# Nanobody substitutions against a Hahella Hpt domain-containing protein

Target, the Hpt domain-containing protein from Hahella: MTTETHLDDAILSDLKEMMEGEFEFLVTTFIDDSKQRLEDIQSYLETDNPAEFGRACHSLKGSATNLGLPNLSDLCRQGEEMGYGGQLNQAVELVDQIKTEFDQVSVLLKDYI

Starting nanobody, numbered sequentially along the chain: QVQLQESGGGLVQAGGSLRLSCAASGRADFLKTYGWFRQAPGKEREFVATVNLQYDDTVYADFVKGRFTLSRDNAKNMVYLQMNSLKPEDTAVYYCGAVALASTFTRSSRYHYWGQGTQVTVSS

Nothing here is measured; all structures and outcomes are computed predictions.

## Tyr55→Ala

The first mutant replaces Tyr55 in the binder's CDR2, whose ring rests against target His58 and Gly62. This variant is predicted to bind far less strongly than the starting design, which remains the current lead. Ala55 only grazes target His58. Glycine leaves a helix surface exposed, and a methyl group is likely too short to cover it as a ring does.

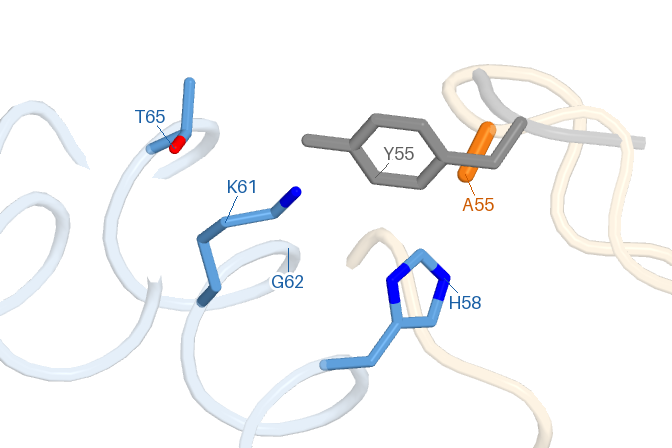
Tyr55→Ala, with the old side chain in gray, the new one in orange, and target His58, Lys61, Gly62 and Thr65 in blue. In every panel, a dashed line is a polar contact in that particular model; the text goes by what most predictions agree on, which may be fewer bonds.

## Tyr113→Leu

Tyr113 in CDR3 lightly touches target Met19 and Glu22. Predicted affinity for the leucine variant goes down, and it is dropped. Leu113 finds no lasting partner, and binder Phe30 and Ala100 lose contact with target Met19. The tyrosine may help position this edge of the interface.

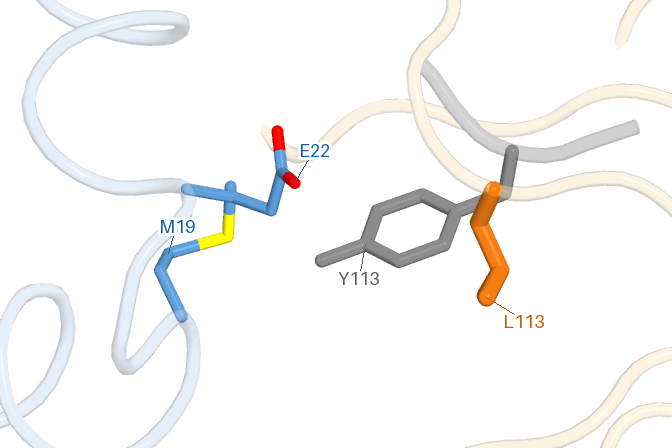
Tyr113→Leu beside target Met19 and Glu22.

## Phe30→Val and Ser103→Ala

Binder Phe30 in CDR1 lies against target Met18 and Met19, while Ser103 in CDR3 hydrogen-bonds to target Arg37. Modelled binding after both substitutions is better than that of the starting design, so this mutant becomes the current lead.

Val30 still meets both methionines, and Ala103 trades the hydrogen bond for contact with target Ser59. Binder Leu101 now reaches target Leu67, and the backbone bond to target Asn66 passes from binder Leu101 to Ala102. Smaller side chains may let the loops settle more snugly, though neither substitution can be credited alone.

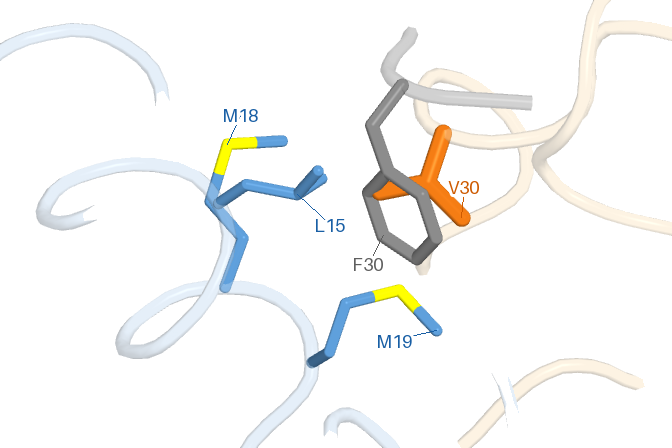
Phe30→Val beside target Leu15, Met18 and Met19.

## Arg107→Gly and Tyr113→Lys

In the current lead, CDR3 residues Arg107 and Tyr113 hydrogen-bond to target Gln36 and Glu22, respectively. The double mutant is expected to bind less strongly and is set aside. Lys113 forms a salt bridge with target Glu22, but Gly107 has no stable contact, and binder Ala102 loses its backbone bond to target Ser63. An exposed charge pair may not repay the loss of the ring and the arginine, and glycine could also loosen the loop.

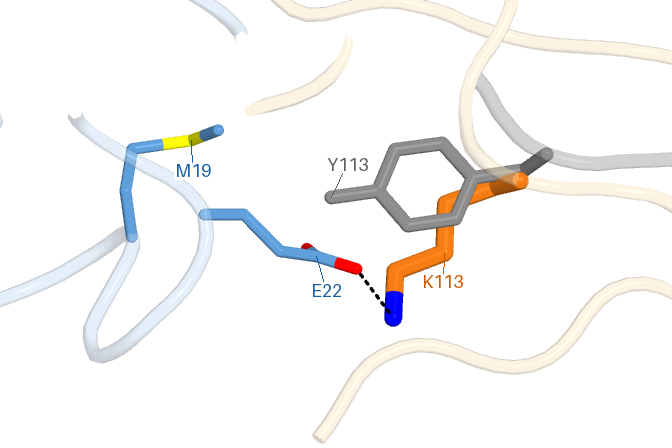
Tyr113→Lys beside target Met19 and Glu22.

## Ala102→Tyr

Ala102 in CDR3 sits against target Asn66, and its backbone hydrogen-bonds to that residue and to the backbone of target Ser63. Predicted affinity for the tyrosine variant falls steeply, so alanine stays. Tyr102 keeps those bonds and reaches target Gly62, but binder Tyr55 loses target Lys61 and binder Ala100 loses target Leu26. Bulk this close to the helix probably displaces the neighbouring side chains.

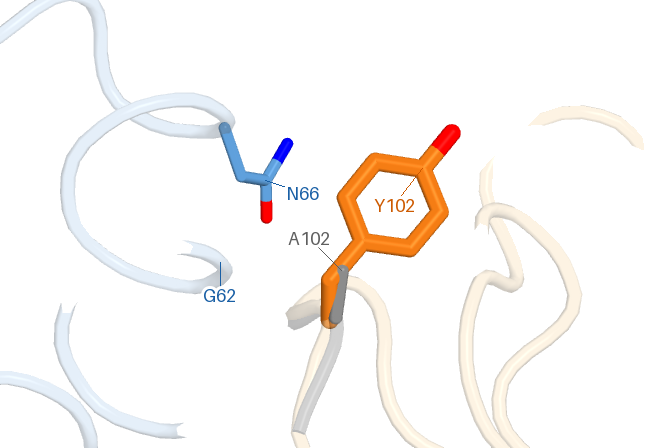
Ala102→Tyr beside target Gly62 and Asn66.

## Arg110→Asn

Arg110 in CDR3 lies along target Asp33 and forms a salt bridge with it. Computed binding after the change to asparagine is worse than that of the current lead, which is kept. Asn110 merely brushes target Phe25 and Thr29. The likely cost is the salt bridge, which a short, neutral amide cannot supply.

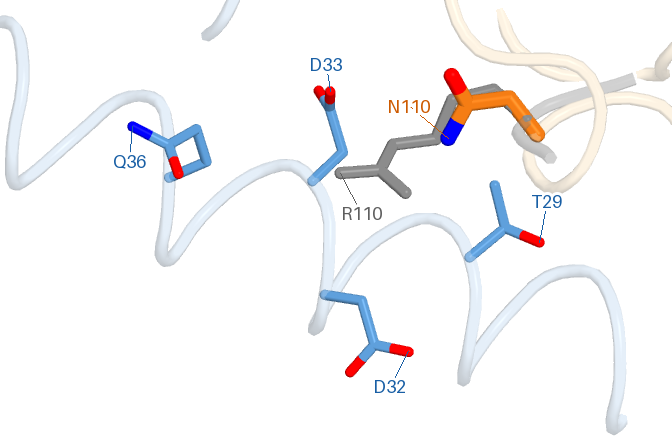
Arg110→Asn beside target Thr29, Asp32, Asp33 and Gln36.

## Ala103→Glu and Thr104→Lys

In CDR3, Ala103 touches target Ser59 and the backbone of Thr104 hydrogen-bonds to target Arg37. This mutant is predicted to bind much less strongly and is discarded. It cannot be placed reliably on the target, so its contacts are unknown. Lysine may be repelled by target Arg37, or glutamate may be too large for its slot; the two effects cannot be separated.

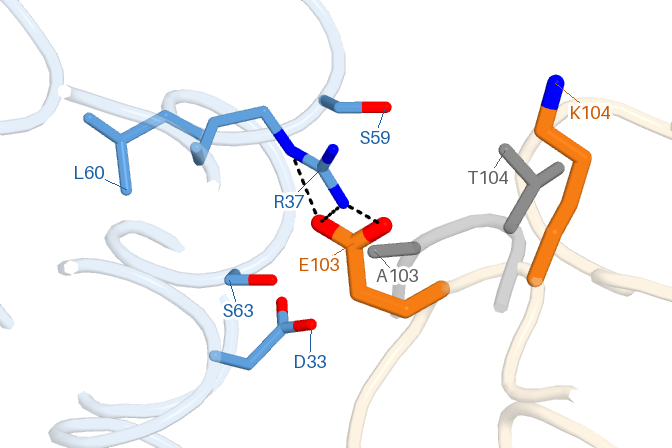
Ala103→Glu and Thr104→Lys with target Asp33, Arg37, Ser59 and Ser63.

## Tyr55→Phe and Ala102→Val

Binder Tyr55 covers target His58, Lys61 and Gly62, and binder Ala102 bonds through its backbone to target Ser63 and Asn66. Predicted affinity for the double mutant goes down, and neither substitution is kept. Phe55 retains target His58 and Gly62 but loses Lys61. Val102 gains target Gly62 but loses the bond to Ser63. Either the missing hydroxyl or the branching of valine near the backbone could be responsible.

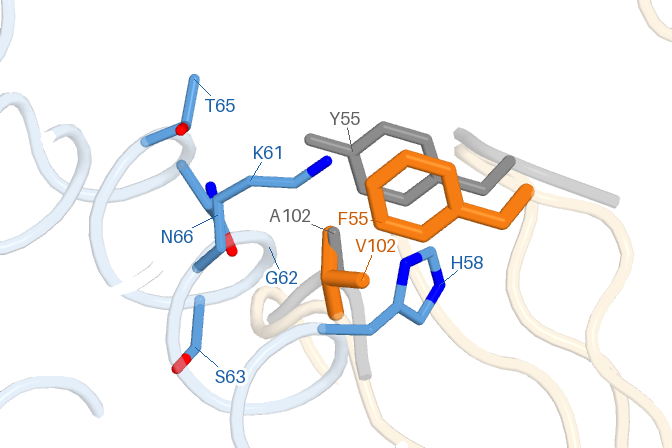
Tyr55→Phe and Ala102→Val with target His58, Lys61, Gly62, Ser63 and Asn66.

## Lys32→Asn and Leu101→Phe

Lys32 in CDR1 just reaches target Asn66, while Leu101 in CDR3 nestles among target Leu26, Thr29, Phe30 and Leu67. Binding after both substitutions is expected to be far worse than that of the current lead, which stands. No dependable arrangement of the complex emerges. A rigid ring may overfill the largely hydrophobic pocket, but the lysine substitution could equally account for the loss.

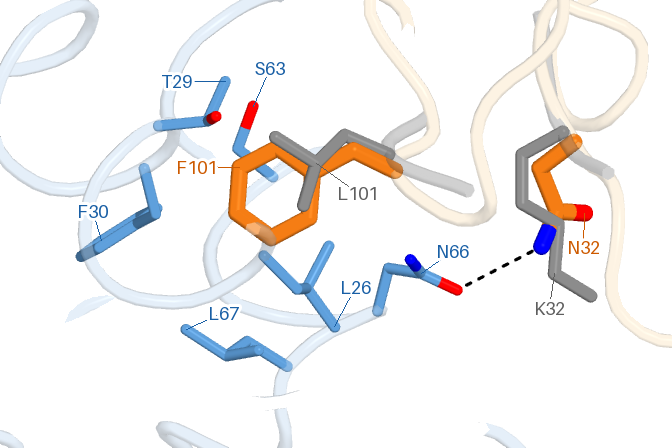
Lys32→Asn and Leu101→Phe with target Leu26, Thr29, Phe30, Asn66 and Leu67.

## Arg107→Thr

This mutant changes only binder Arg107, the hydrogen-bond partner of target Gln36. The threonine variant is expected to bind less strongly, so arginine stays. Like glycine before it, Thr107 makes no persistent contact with the target. Reach seems to matter here, since threonine can form hydrogen bonds but is likely too short to span the gap.

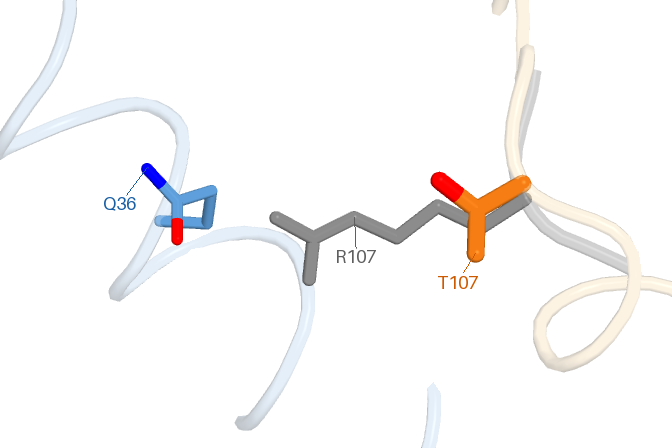
Arg107→Thr beside target Gln36.

## Ala100→Leu and Leu101→Ile

Ala100 in CDR3 touches target Met19 and Leu26, next to the pocket that holds binder Leu101. Predicted affinity for this variant drops sharply, and it is not carried forward. Its position on the target is too uncertain to assign contacts. Both new residues are hydrophobic, which suggests a problem of shape, from extra volume at binder position 100, altered branching at 101, or both.

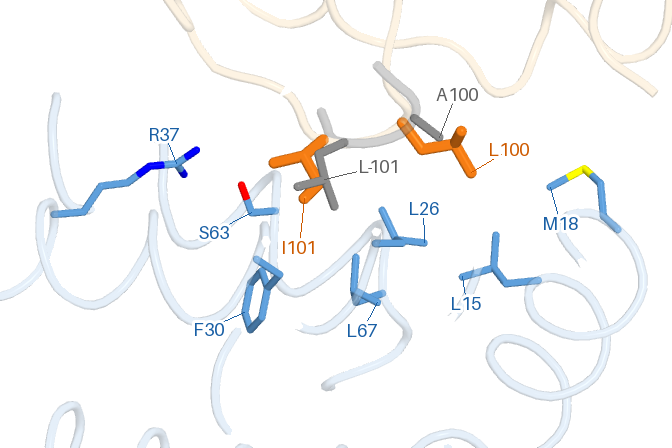
Ala100→Leu and Leu101→Ile with target Leu15, Met18, Leu26, Phe30 and Leu67.

## Val99→Ile and Ala102→His

Val99 in CDR3 has only marginal contact with target Leu26, and binder Ala102 lies close to target Ser63 and Asn66. Modelled binding after these substitutions is much worse than that of the current lead, and both are dropped. Ile99 settles against target Leu26 and Thr29, and His102 against target Gly62 and Asn66. However, the backbone-to-backbone bond with target Ser63 disappears, and binder Tyr55 loses target Lys61. The resemblance to Tyr102 points to crowding by histidine, though the isoleucine may contribute.

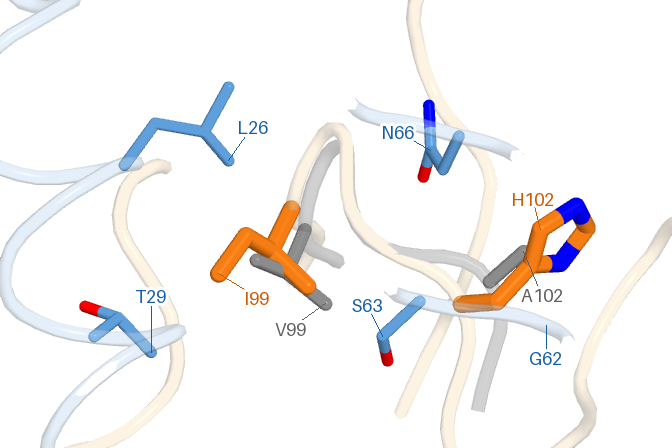
Val99→Ile and Ala102→His with target Leu26, Thr29, Gly62, Ser63 and Asn66.

## Tyr55→Glu

Glutamate replaces the binder ring that spans target His58, Lys61 and Gly62. The variant is predicted to bind less strongly, and tyrosine is retained. Glu55 only skims target His58 and Gly62 and forms no salt bridge with Lys61, although binder Gln54 gains a bond to the backbone of target Gly62. Together with the alanine result, this suggests that the patch suits a broad aromatic surface.

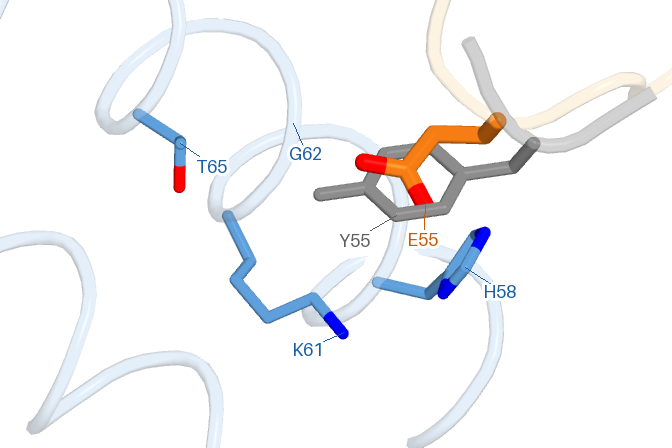
Tyr55→Glu beside target His58, Lys61, Gly62 and Thr65.

## Asp57→Gln and Ala102→Thr

Asp57 in CDR2 touches and hydrogen-bonds to target His58, while binder Ala102 bonds to target Ser63 and Asn66. Predicted affinity for the double mutant goes far down, leaving the current lead unchanged. Gln57 preserves the histidine contacts, and Thr102 keeps its backbone bonds while touching target Gly62. Farther off, binder Val30 loses target Met19 and binder Ala100 loses target Leu26. Enlarging Ala102 may again shift the loops, but its share of the loss is not isolated.

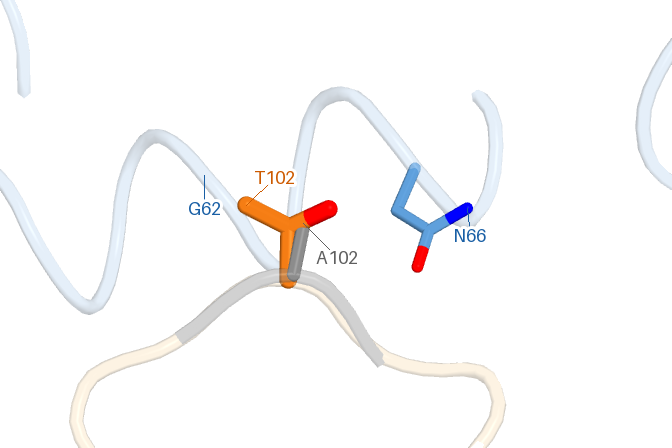
Ala102→Thr beside target Gly62 and Asn66.

## Ala102→Leu

Leucine alone replaces the binder alanine that rests against target Asn66. Computed binding is far worse than that of the current lead, so the substitution is rejected. Leu102 holds the backbone bonds and contacts target Gly62, while binder Tyr55 loses both that glycine and target Lys61. Every larger residue tried at binder position 102, polar or not, accompanies a predicted loss, which suggests that size is the constraint.

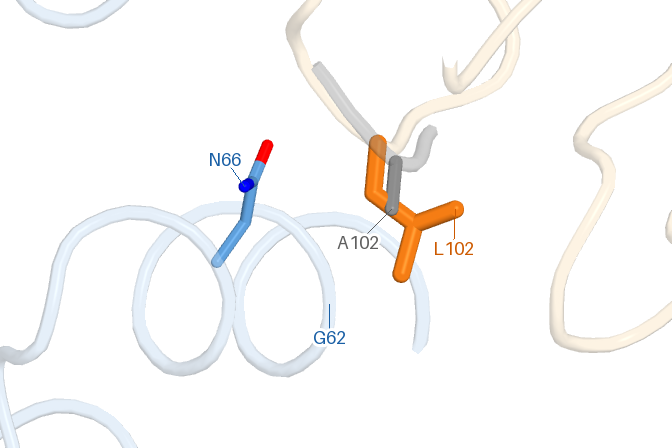
Ala102→Leu beside target Gly62 and Asn66.

## Thr104→Asp

Binder Thr104 engages target Arg37 through a backbone hydrogen bond. The aspartate variant is predicted to bind more strongly and becomes the current lead.

The Asp104 backbone bonds to both target Arg37 and Ser59. Binder Gln54 gains a bond to the backbone of target Gly62, and binder Arg107 lies against target Gln36, although some packing is lost, including that of binder Ala103 with target Ser59. A negative charge near target Arg37 plausibly helps, even though no salt bridge appears. That would also fit the poor prediction for the mutant carrying Lys104.

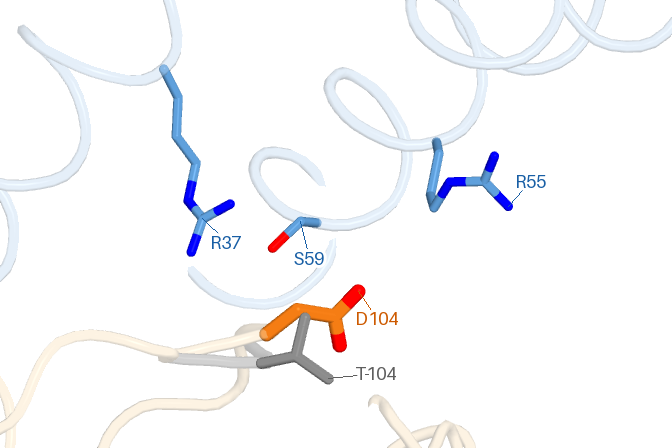
Thr104→Asp beside target Arg37, Arg55 and Ser59.

## Phe105→Ile

Phe105 in CDR3 leans on target Asp33. Predicted affinity for the isoleucine variant goes down from that of the new lead, so phenylalanine stays. Ile105 hardly reaches target Asp33, binder Leu101 loses target Leu67, and binder His112 loses target Leu26 and its hydrogen bond to Thr29. The ring may brace CDR3 as well as provide a contact of its own.

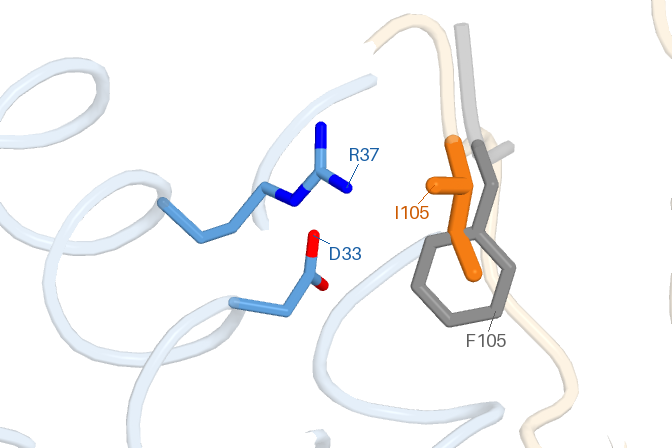
Phe105→Ile beside target Asp33 and Arg37.

## Lys32→Asn

Binder Lys32, in glancing contact with target Asn66, is now changed by itself. Binding is expected to be far worse than that of the current lead, and lysine is kept. Asn32 touches target Asn66 just as lightly, and binder Gln54 loses its bond to target Gly62. These contacts do not explain so large an effect; lysine might support the shape of the loops. The earlier loss with Lys32→Asn and Leu101→Phe therefore cannot be assigned to phenylalanine.

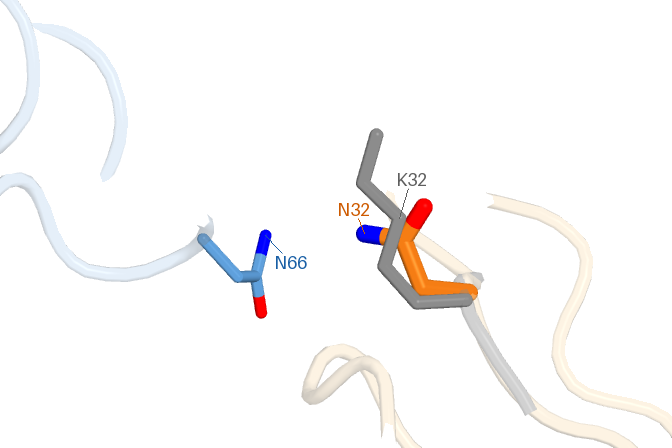
Lys32→Asn beside target Asn66.

## The design with Phe30→Val, Ser103→Ala and Thr104→Asp

The best design carries these three substitutions. It is predicted to bind better than the starting nanobody, and its interface is modelled with confidence.

Final sequence: QVQLQESGGGLVQAGGSLRLSCAASGRADVLKTYGWFRQAPGKEREFVATVNLQYDDTVYADFVKGRFTLSRDNAKNMVYLQMNSLKPEDTAVYYCGAVALAADFTRSSRYHYWGQGTQVTVSS

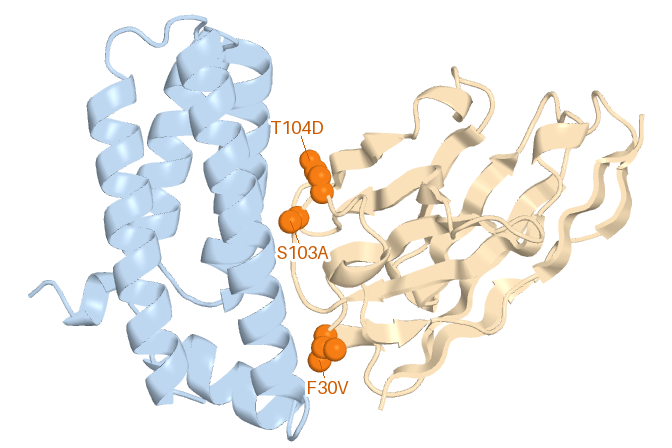
The whole final complex, with the target in pale blue, the binder in pale orange, and the side chains that differ from the start as orange spheres.

## What this target wants from a binder

The predictions favor a closely fitted CDR3. Binder Leu101 sits among target Leu26, Thr29, Phe30 and Leu67, flanked by small residues: Ala100 against target Met19 and Leu26, and Ala102 with its backbone bonded to target Ser63 and Asn66. Binder Val30, against the target's methionines, and Ala103 are favored as a pair.

Around this core, they favor complementary charge and long polar side chains, with binder Asp104 near target Arg37, binder Arg110 paired with target Asp33, and binder Arg107 reaching target Gln36. Aromatic rings are preferred at binder Tyr55, over target His58, Lys61 and Gly62, at Phe105, by target Asp33, and at Tyr113, by target Glu22.

The predictions argue against enlarging binder Ala102, removing those rings, shortening the arginines, or replacing Lys32 with asparagine despite its slight contact. They also disfavor Leu100 with Ile101 and Glu103 with Lys104, each tested only as a pair. A larger side chain that gains a local contact often costs others nearby, so the favored residue is the one that preserves the fit of the whole interface.